Side-chain swaps in a nanobody designed against Actinomycetes ketohydroxyglutarate aldolase

Target, ketohydroxyglutarate aldolase (possibly a single domain): MTSPGERPVGWIVTVDEERTARLDEVVAELQAAGLRVNRVLTSLGMVHGRATEEQLEALRSVDGVVSVDREQEHRISPPDAEVQ

Starting nanobody (numbered sequentially, not by an antibody scheme): DVQLVESGGGSVQAGGSLRLSCAASGKISDSYSVGWFRQAPGKEREGVAAGATKYGITYYADSVKGRFTVSLDNAENTVYLQMNSLKPEDTALYYCAAARYYVDSPDDRSLWDYWGQGTQVTVSS

All structures here are computed models, and every effect on binding is a prediction drawn from them rather than a measurement.

(1) For Tyr101Glu, predicted binding to the target is lower. Tyr101, in the binder's CDR3 loop, lies against Val37, Asn38 and Val40 on a strand of the target, whereas the glutamate mutant cannot be placed reliably. A charged carboxylate is probably a poor substitute for an aromatic ring over this largely nonpolar patch. The starting sequence remains the working design.

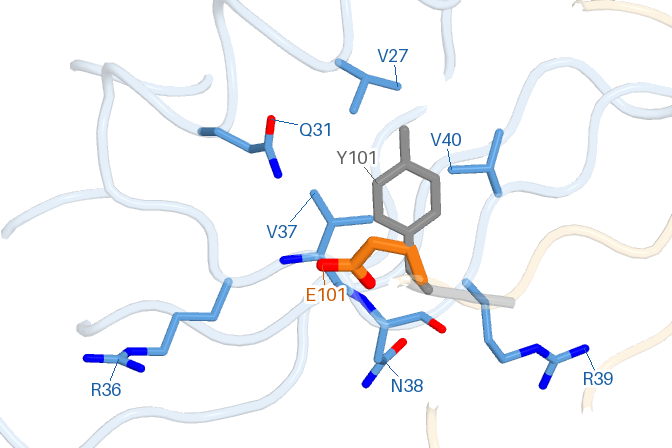
Tyr101Glu laid onto the earlier design's pose near target Val37, Asn38 and Val40, with the old side chain gray, the new one orange and target residues blue. Dashes in these pictures mark polar contacts in a single prediction; the text counts only contacts that most of the models share.

(2) With Ala52Ser in the binder's CDR2, predicted affinity increases relative to the working design. Neither alanine nor serine makes lasting contact with the target, so the interface does not explain the gain. The added hydroxyl may act on the nanobody's own loop structure. Ser52 is carried forward.

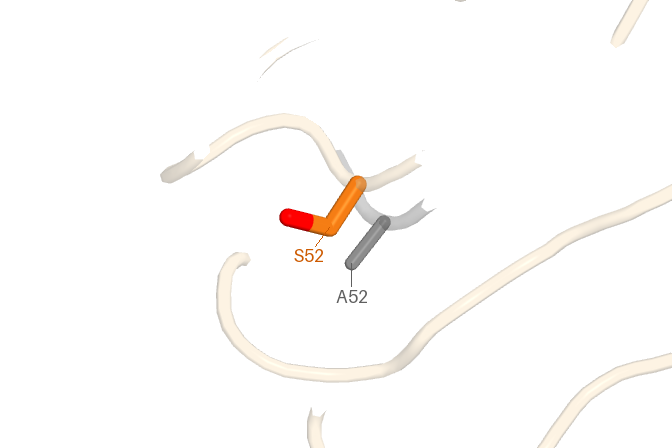
Ala52Ser, with no target residue near enough to be drawn.

(3) Benchmarked against the working design, the CDR3 mutant carrying Ser105Ala and Leu111Ile ranks far lower for predicted binding. Ser105 only grazes target Thr42, while Leu111 rests against Asp24 and Val27 on a target helix. The mutant yields no dependable model of the complex. Reshaping the leucine seems the greater disturbance, but this pair alone cannot apportion the loss. Neither swap is kept.

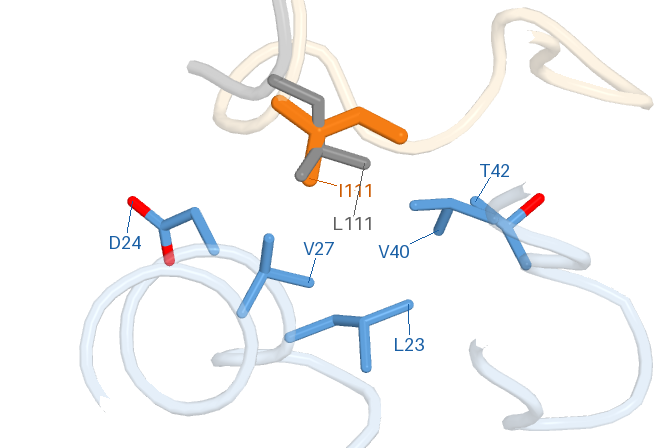
Leu111Ile, with target Leu23, Asp24, Val27, Val40 and Thr42.

(4) Grafting Arg100Leu and Asp104Tyr onto the working design greatly loosens its predicted grip, and the mutant's pose is uncertain. In CDR3, Arg100 merely brushes target Gln31 and Val37, but Asp104 is closely engaged. It forms a backbone hydrogen bond with target Val40, lies against Leu41 and Thr42, and hydrogen-bonds to both the backbone and side chains of Thr42 and Ser43. A small carboxylate suits the amide and hydroxyl donors at the start of this helix, and a bulky phenol is unlikely to replace it. Arg100Leu may also contribute, and both swaps are dropped.

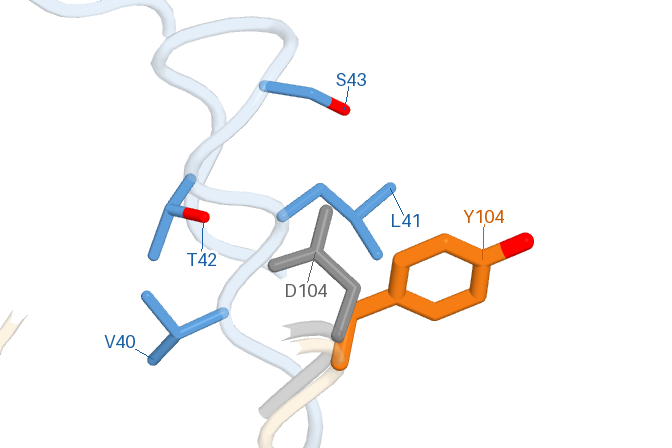
Asp104Tyr laid onto the earlier design's pose, with target Val40, Leu41, Thr42 and Ser43.

(5) Introduced into the working design, Ser110Arg boosts predicted binding. This CDR3 position touches target Asp24 both before and after the swap, and the arginine also comes near target Arg22, a fellow positive charge. A basic side chain could be favorable beside Asp24, but no salt bridge appears, and the contacts leave the cause of the gain open. Arg110 joins Ser52 in the working design.

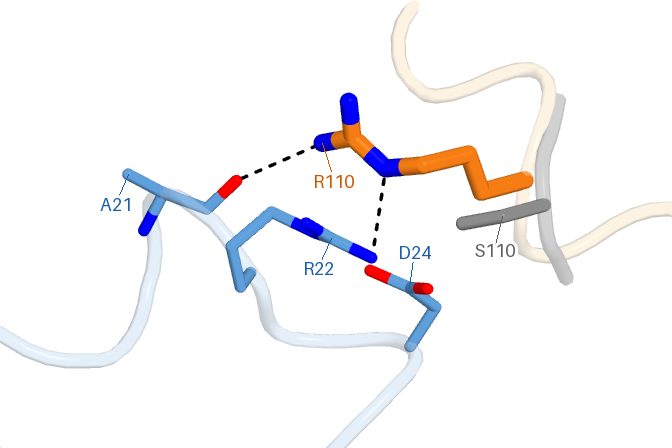
Ser110Arg, with target Ala21, Arg22 and Asp24.

(6) With Asp108Tyr, predicted binding holds about steady versus the working design. The binder's Asp108, in CDR3, sits near the similarly charged Asp24 of the target. Tyrosine removes that pairing, hydrogen-bonds to the backbone of target Thr20, and spreads over Thr20, Leu23, Asp24 and Thr42. The broader contact brings no clear benefit, which suggests that this site contributes little. Asp108 stays.

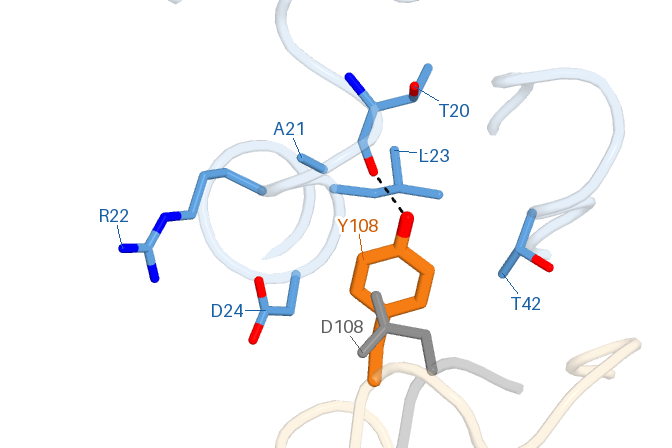
Asp108Tyr, with target Thr20, Leu23, Asp24 and Thr42.

(7) For Leu111Ile alone, predicted binding is far lower. Leucine contacts target Asp24, Val27 and Val40, bridging helix and strand, whereas isoleucine keeps Asp24 and Val40 but trades Val27 for Leu23. The two residues are equal in size and similarly hydrophobic, so the likely problem is shape, since isoleucine branches closer to the backbone. This swap could by itself account for the loss in mutant 3, and it is discarded.

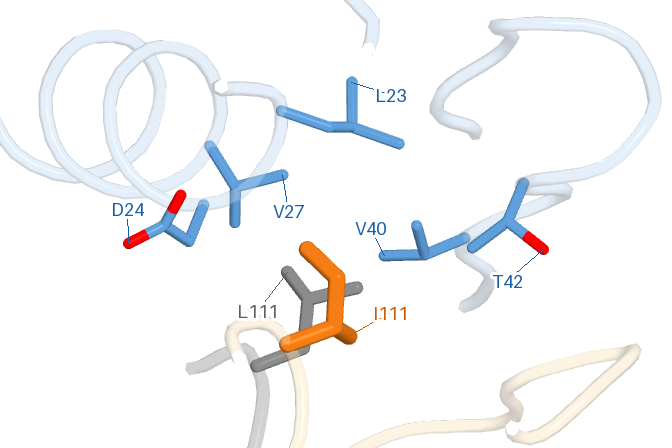
Leu111Ile as a single swap, with target Leu23, Asp24, Val27, Val40 and Thr42.

(8) With Asp108Arg on the binder, predicted affinity roughly matches that of the working design. The negative charge near target Asp24 is gone, and the arginine hydrogen-bonds to the backbone of target Thr20 and leans on Thr42, without pairing with Asp24. That even a charge reversal changes so little suggests that the original repulsion is mild. The swap is not adopted.

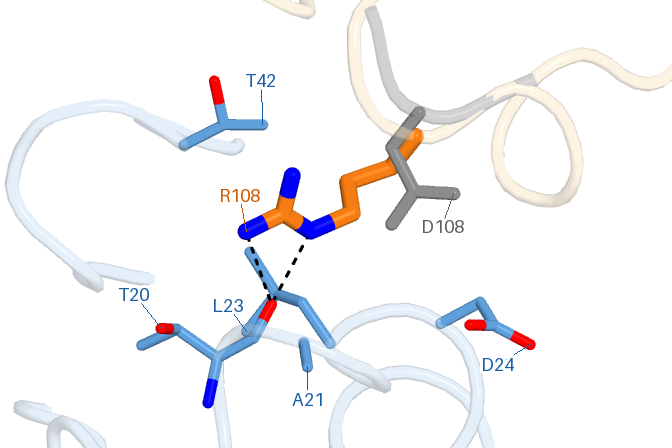
Asp108Arg, with target Thr20, Leu23, Asp24 and Thr42.

(9) Compared with the working design, the Tyr102Arg mutant ranks far lower for predicted binding. Tyr102, in CDR3, pairs its backbone with those of target Asn38 and Val40 and lies across Arg39 and Leu41. Arginine preserves the backbone hydrogen bonds and still touches Arg39, but it loses Leu41 and sets one positive charge beside another. Backbone pairing thus appears insufficient without a side chain that suits the face of the strand. Tyr102 is retained.

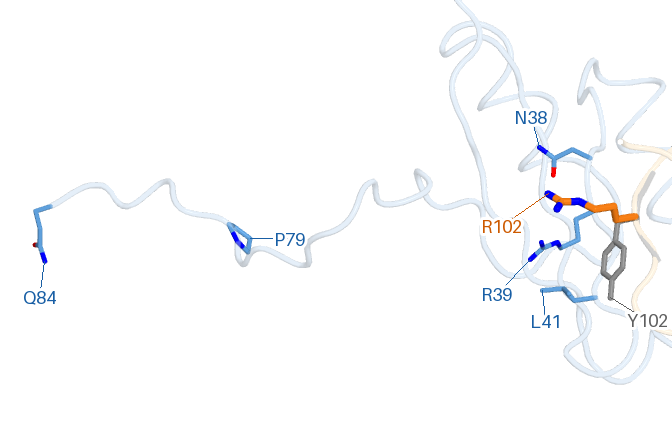
Tyr102Arg, with target Asn38, Arg39 and Leu41.

(10) Adding Arg100Leu and Asp104Thr to the working design sharply weakens its predicted hold, and no reliable pose emerges. Arg100 makes only glancing contact with target Val37, while Asp104 supplies the hydrogen bonds to Val40, Thr42 and Ser43. Threonine is small and polar, but it is uncharged and probably cannot mimic a carboxylate here. Because mutant 4 also carries Arg100Leu, neither result isolates position 104. Both swaps are set aside.

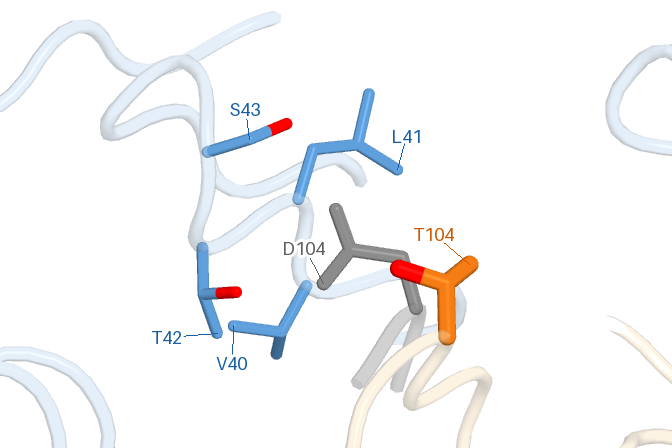
Asp104Thr laid onto the earlier design's pose, with target Val40, Leu41, Thr42 and Ser43.

(11) Placed in the working design, Asp108Ser does not appreciably alter predicted binding. Serine removes the negative charge near target Asp24 and only skims Thr42. Elsewhere, the binder's Asp104 loses its hydrogen bond to the backbone of target Ser43, so that particular bond may be dispensable. Position 108 appears to accept small and large residues alike, and the aspartate is left in place.

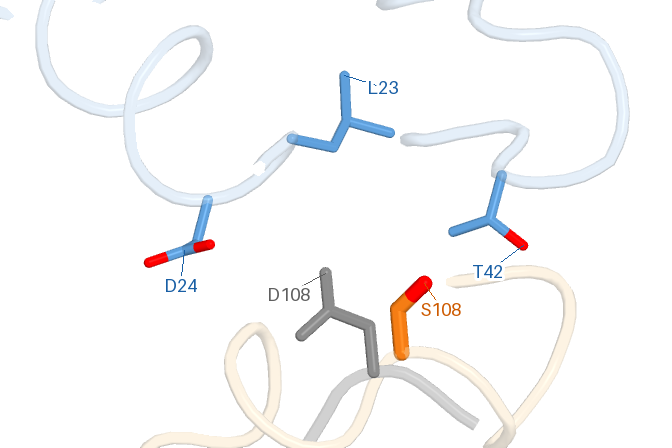
Asp108Ser, with target Leu23, Asp24 and Thr42.

(12) With Leu111Phe, predicted binding deteriorates greatly versus the working design. Phenylalanine keeps the leucine's contacts with target Asp24, Val27 and Val40 and extends to Leu23 and Thr42. Touching more of the target evidently need not mean fitting it better, and the rigid ring may crowd the space between helix and strand. Together with the isoleucine result, this points to a site that selects for leucine's shape. Leu111 stays.

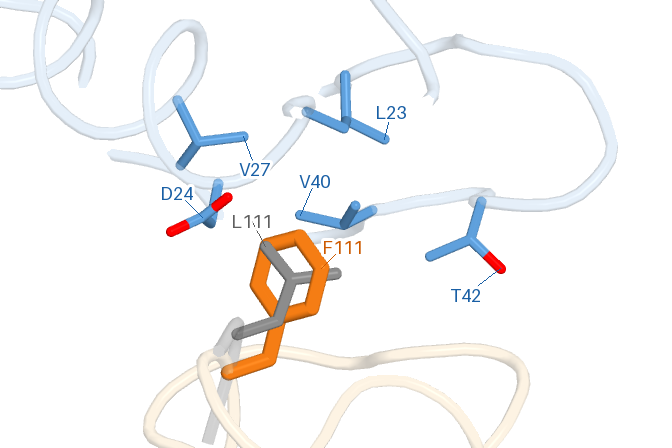
Leu111Phe, with target Leu23, Asp24, Val27, Val40 and Thr42.

(13) For Trp112Tyr together with Asp113Gln, predicted binding is higher. The swaps shrink an aromatic ring and remove a negative charge at the end of CDR3, but neither position contacts the target consistently, before or after. The neighboring Leu111 even loses touch with target Val27, so the contacts do not account for the improvement. A change in how the loop is supported is possible, and neither swap can be credited separately. Both enter the working design.

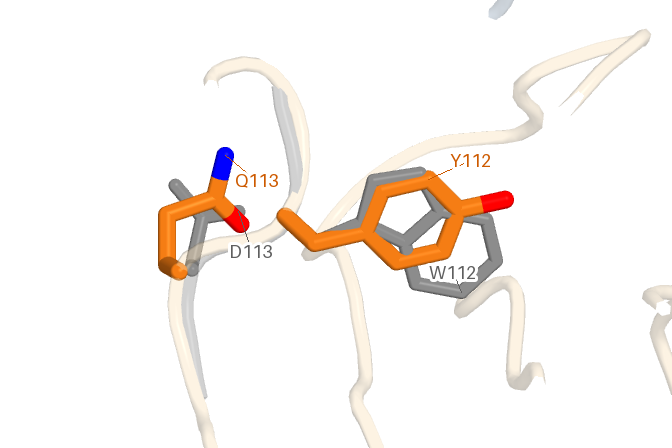
Trp112Tyr and Asp113Gln, with no target residue near enough to be drawn.

(14) With Lys54Leu and Asp108Tyr on the binder, predicted affinity stays level with that of the working design. Position 54, in CDR2, remains out of regular contact with the target. Tyr108 replaces the charge near target Asp24 with contacts to Leu23, Asp24 and Thr42. Elsewhere, binder Ser105 gains a hydrogen bond to target Thr42 and Leu111 regains Val27, while binder Tyr101 parts from Val27 and Arg110 no longer rests on Arg22. These shifts may offset one another, and neither swap is kept.

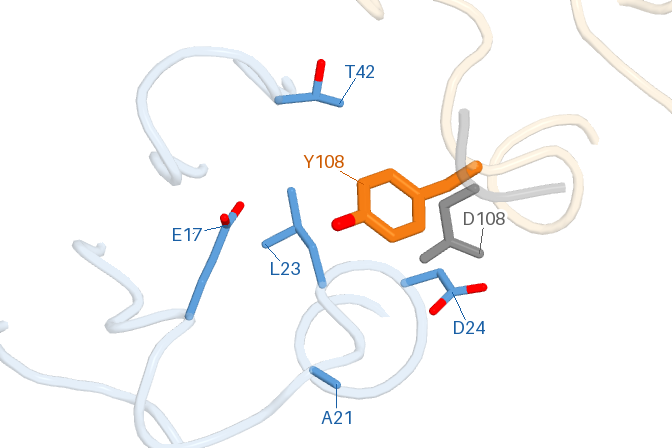
Asp108Tyr in the double mutant, with target Leu23, Asp24 and Thr42.

(15) Set against the working design, which now carries Tyr112 and Gln113, the single Asp108Tyr mutant ranks about equally for predicted binding. Where aspartate sat near target Asp24, tyrosine contacts Arg22, Leu23, Asp24 and Thr42. The shifts at binder Ser105, Leu111 and Tyr101 recur, and Arg110 moves clear of target Arg22 and its charge. The resemblance to mutant 14 implies that Lys54Leu has little effect there. The working design is unchanged.

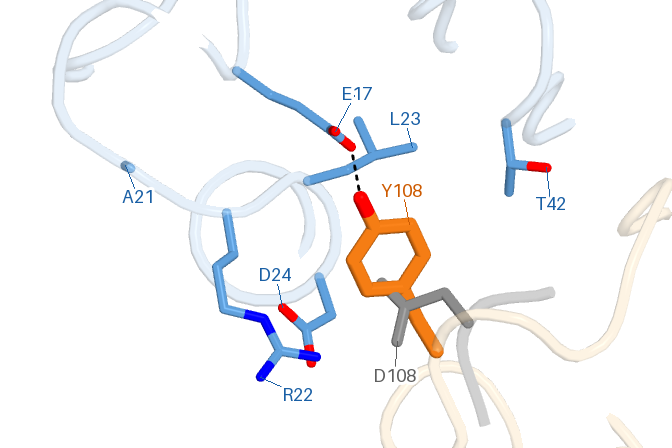
Asp108Tyr as a single swap, with target Arg22, Leu23, Asp24 and Thr42.

(16) Grafting Arg110Gly onto the working design leaves its predicted grip essentially unchanged. Arginine touches target Arg22 and Asp24, at the price of neighboring positive charges, whereas glycine scarcely reaches Asp24. The binder's Asp108 now settles against target Asp24 and hydrogen-bonds to the backbone of Leu23 and Asp24, perhaps compensating. The arginine side chain therefore seems unnecessary in this background, despite its earlier advantage over serine. With no gain from the swap, Arg110 remains.

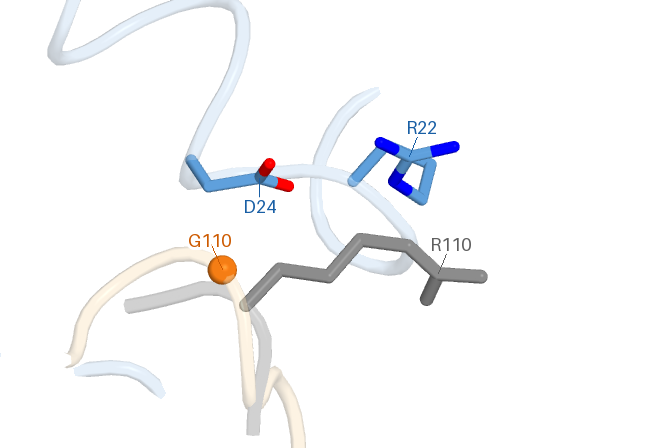
Arg110Gly, with target Arg22 and Asp24.

The best design overall is mutant 13, which carries Ala52Ser, Ser110Arg, Trp112Tyr and Asp113Gln. Its predicted binding is far better than that of the starting nanobody, and its interface is modeled with confidence.

Final sequence: DVQLVESGGGSVQAGGSLRLSCAASGKISDSYSVGWFRQAPGKEREGVAAGSTKYGITYYADSVKGRFTVSLDNAENTVYLQMNSLKPEDTALYYCAAARYYVDSPDDRRLYQYWGQGTQVTVSS

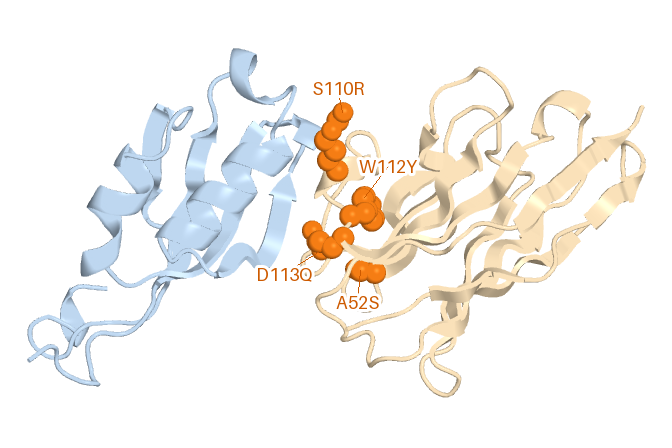
The whole final complex, with the target pale blue, the binder pale orange and the side chains that differ from the start shown as orange spheres.

For this target, the predictions favor a CDR3 that pairs its backbone with the strand at target Asn38 and Val40 and covers the adjoining helices. Binder positions 101, 102, 104 and 111 carry the interface. Tyrosine is favored at 101, over target Val27, Val37 and Val40, and at 102, across target Arg39 and Leu41. Aspartate suits 104, where it hydrogen-bonds to target Thr42 and Ser43, although it was only ever replaced together with Arg100. Position 111, beside target Asp24 and Val40, calls for leucine in particular.

The predictions disfavor glutamate at binder position 101, arginine at 102, isoleucine or phenylalanine at 111, and joint replacement of Arg100 and Asp104. They are more permissive around target Arg22 and Asp24: binder position 108 accepts acidic, basic, small and aromatic residues, and at 110 arginine improves on serine but can give way to glycine. They also favor Ser52 and the Tyr112–Gln113 pair, which make no lasting contact with the target, so the residues around the binding surface deserve attention once its core is preserved.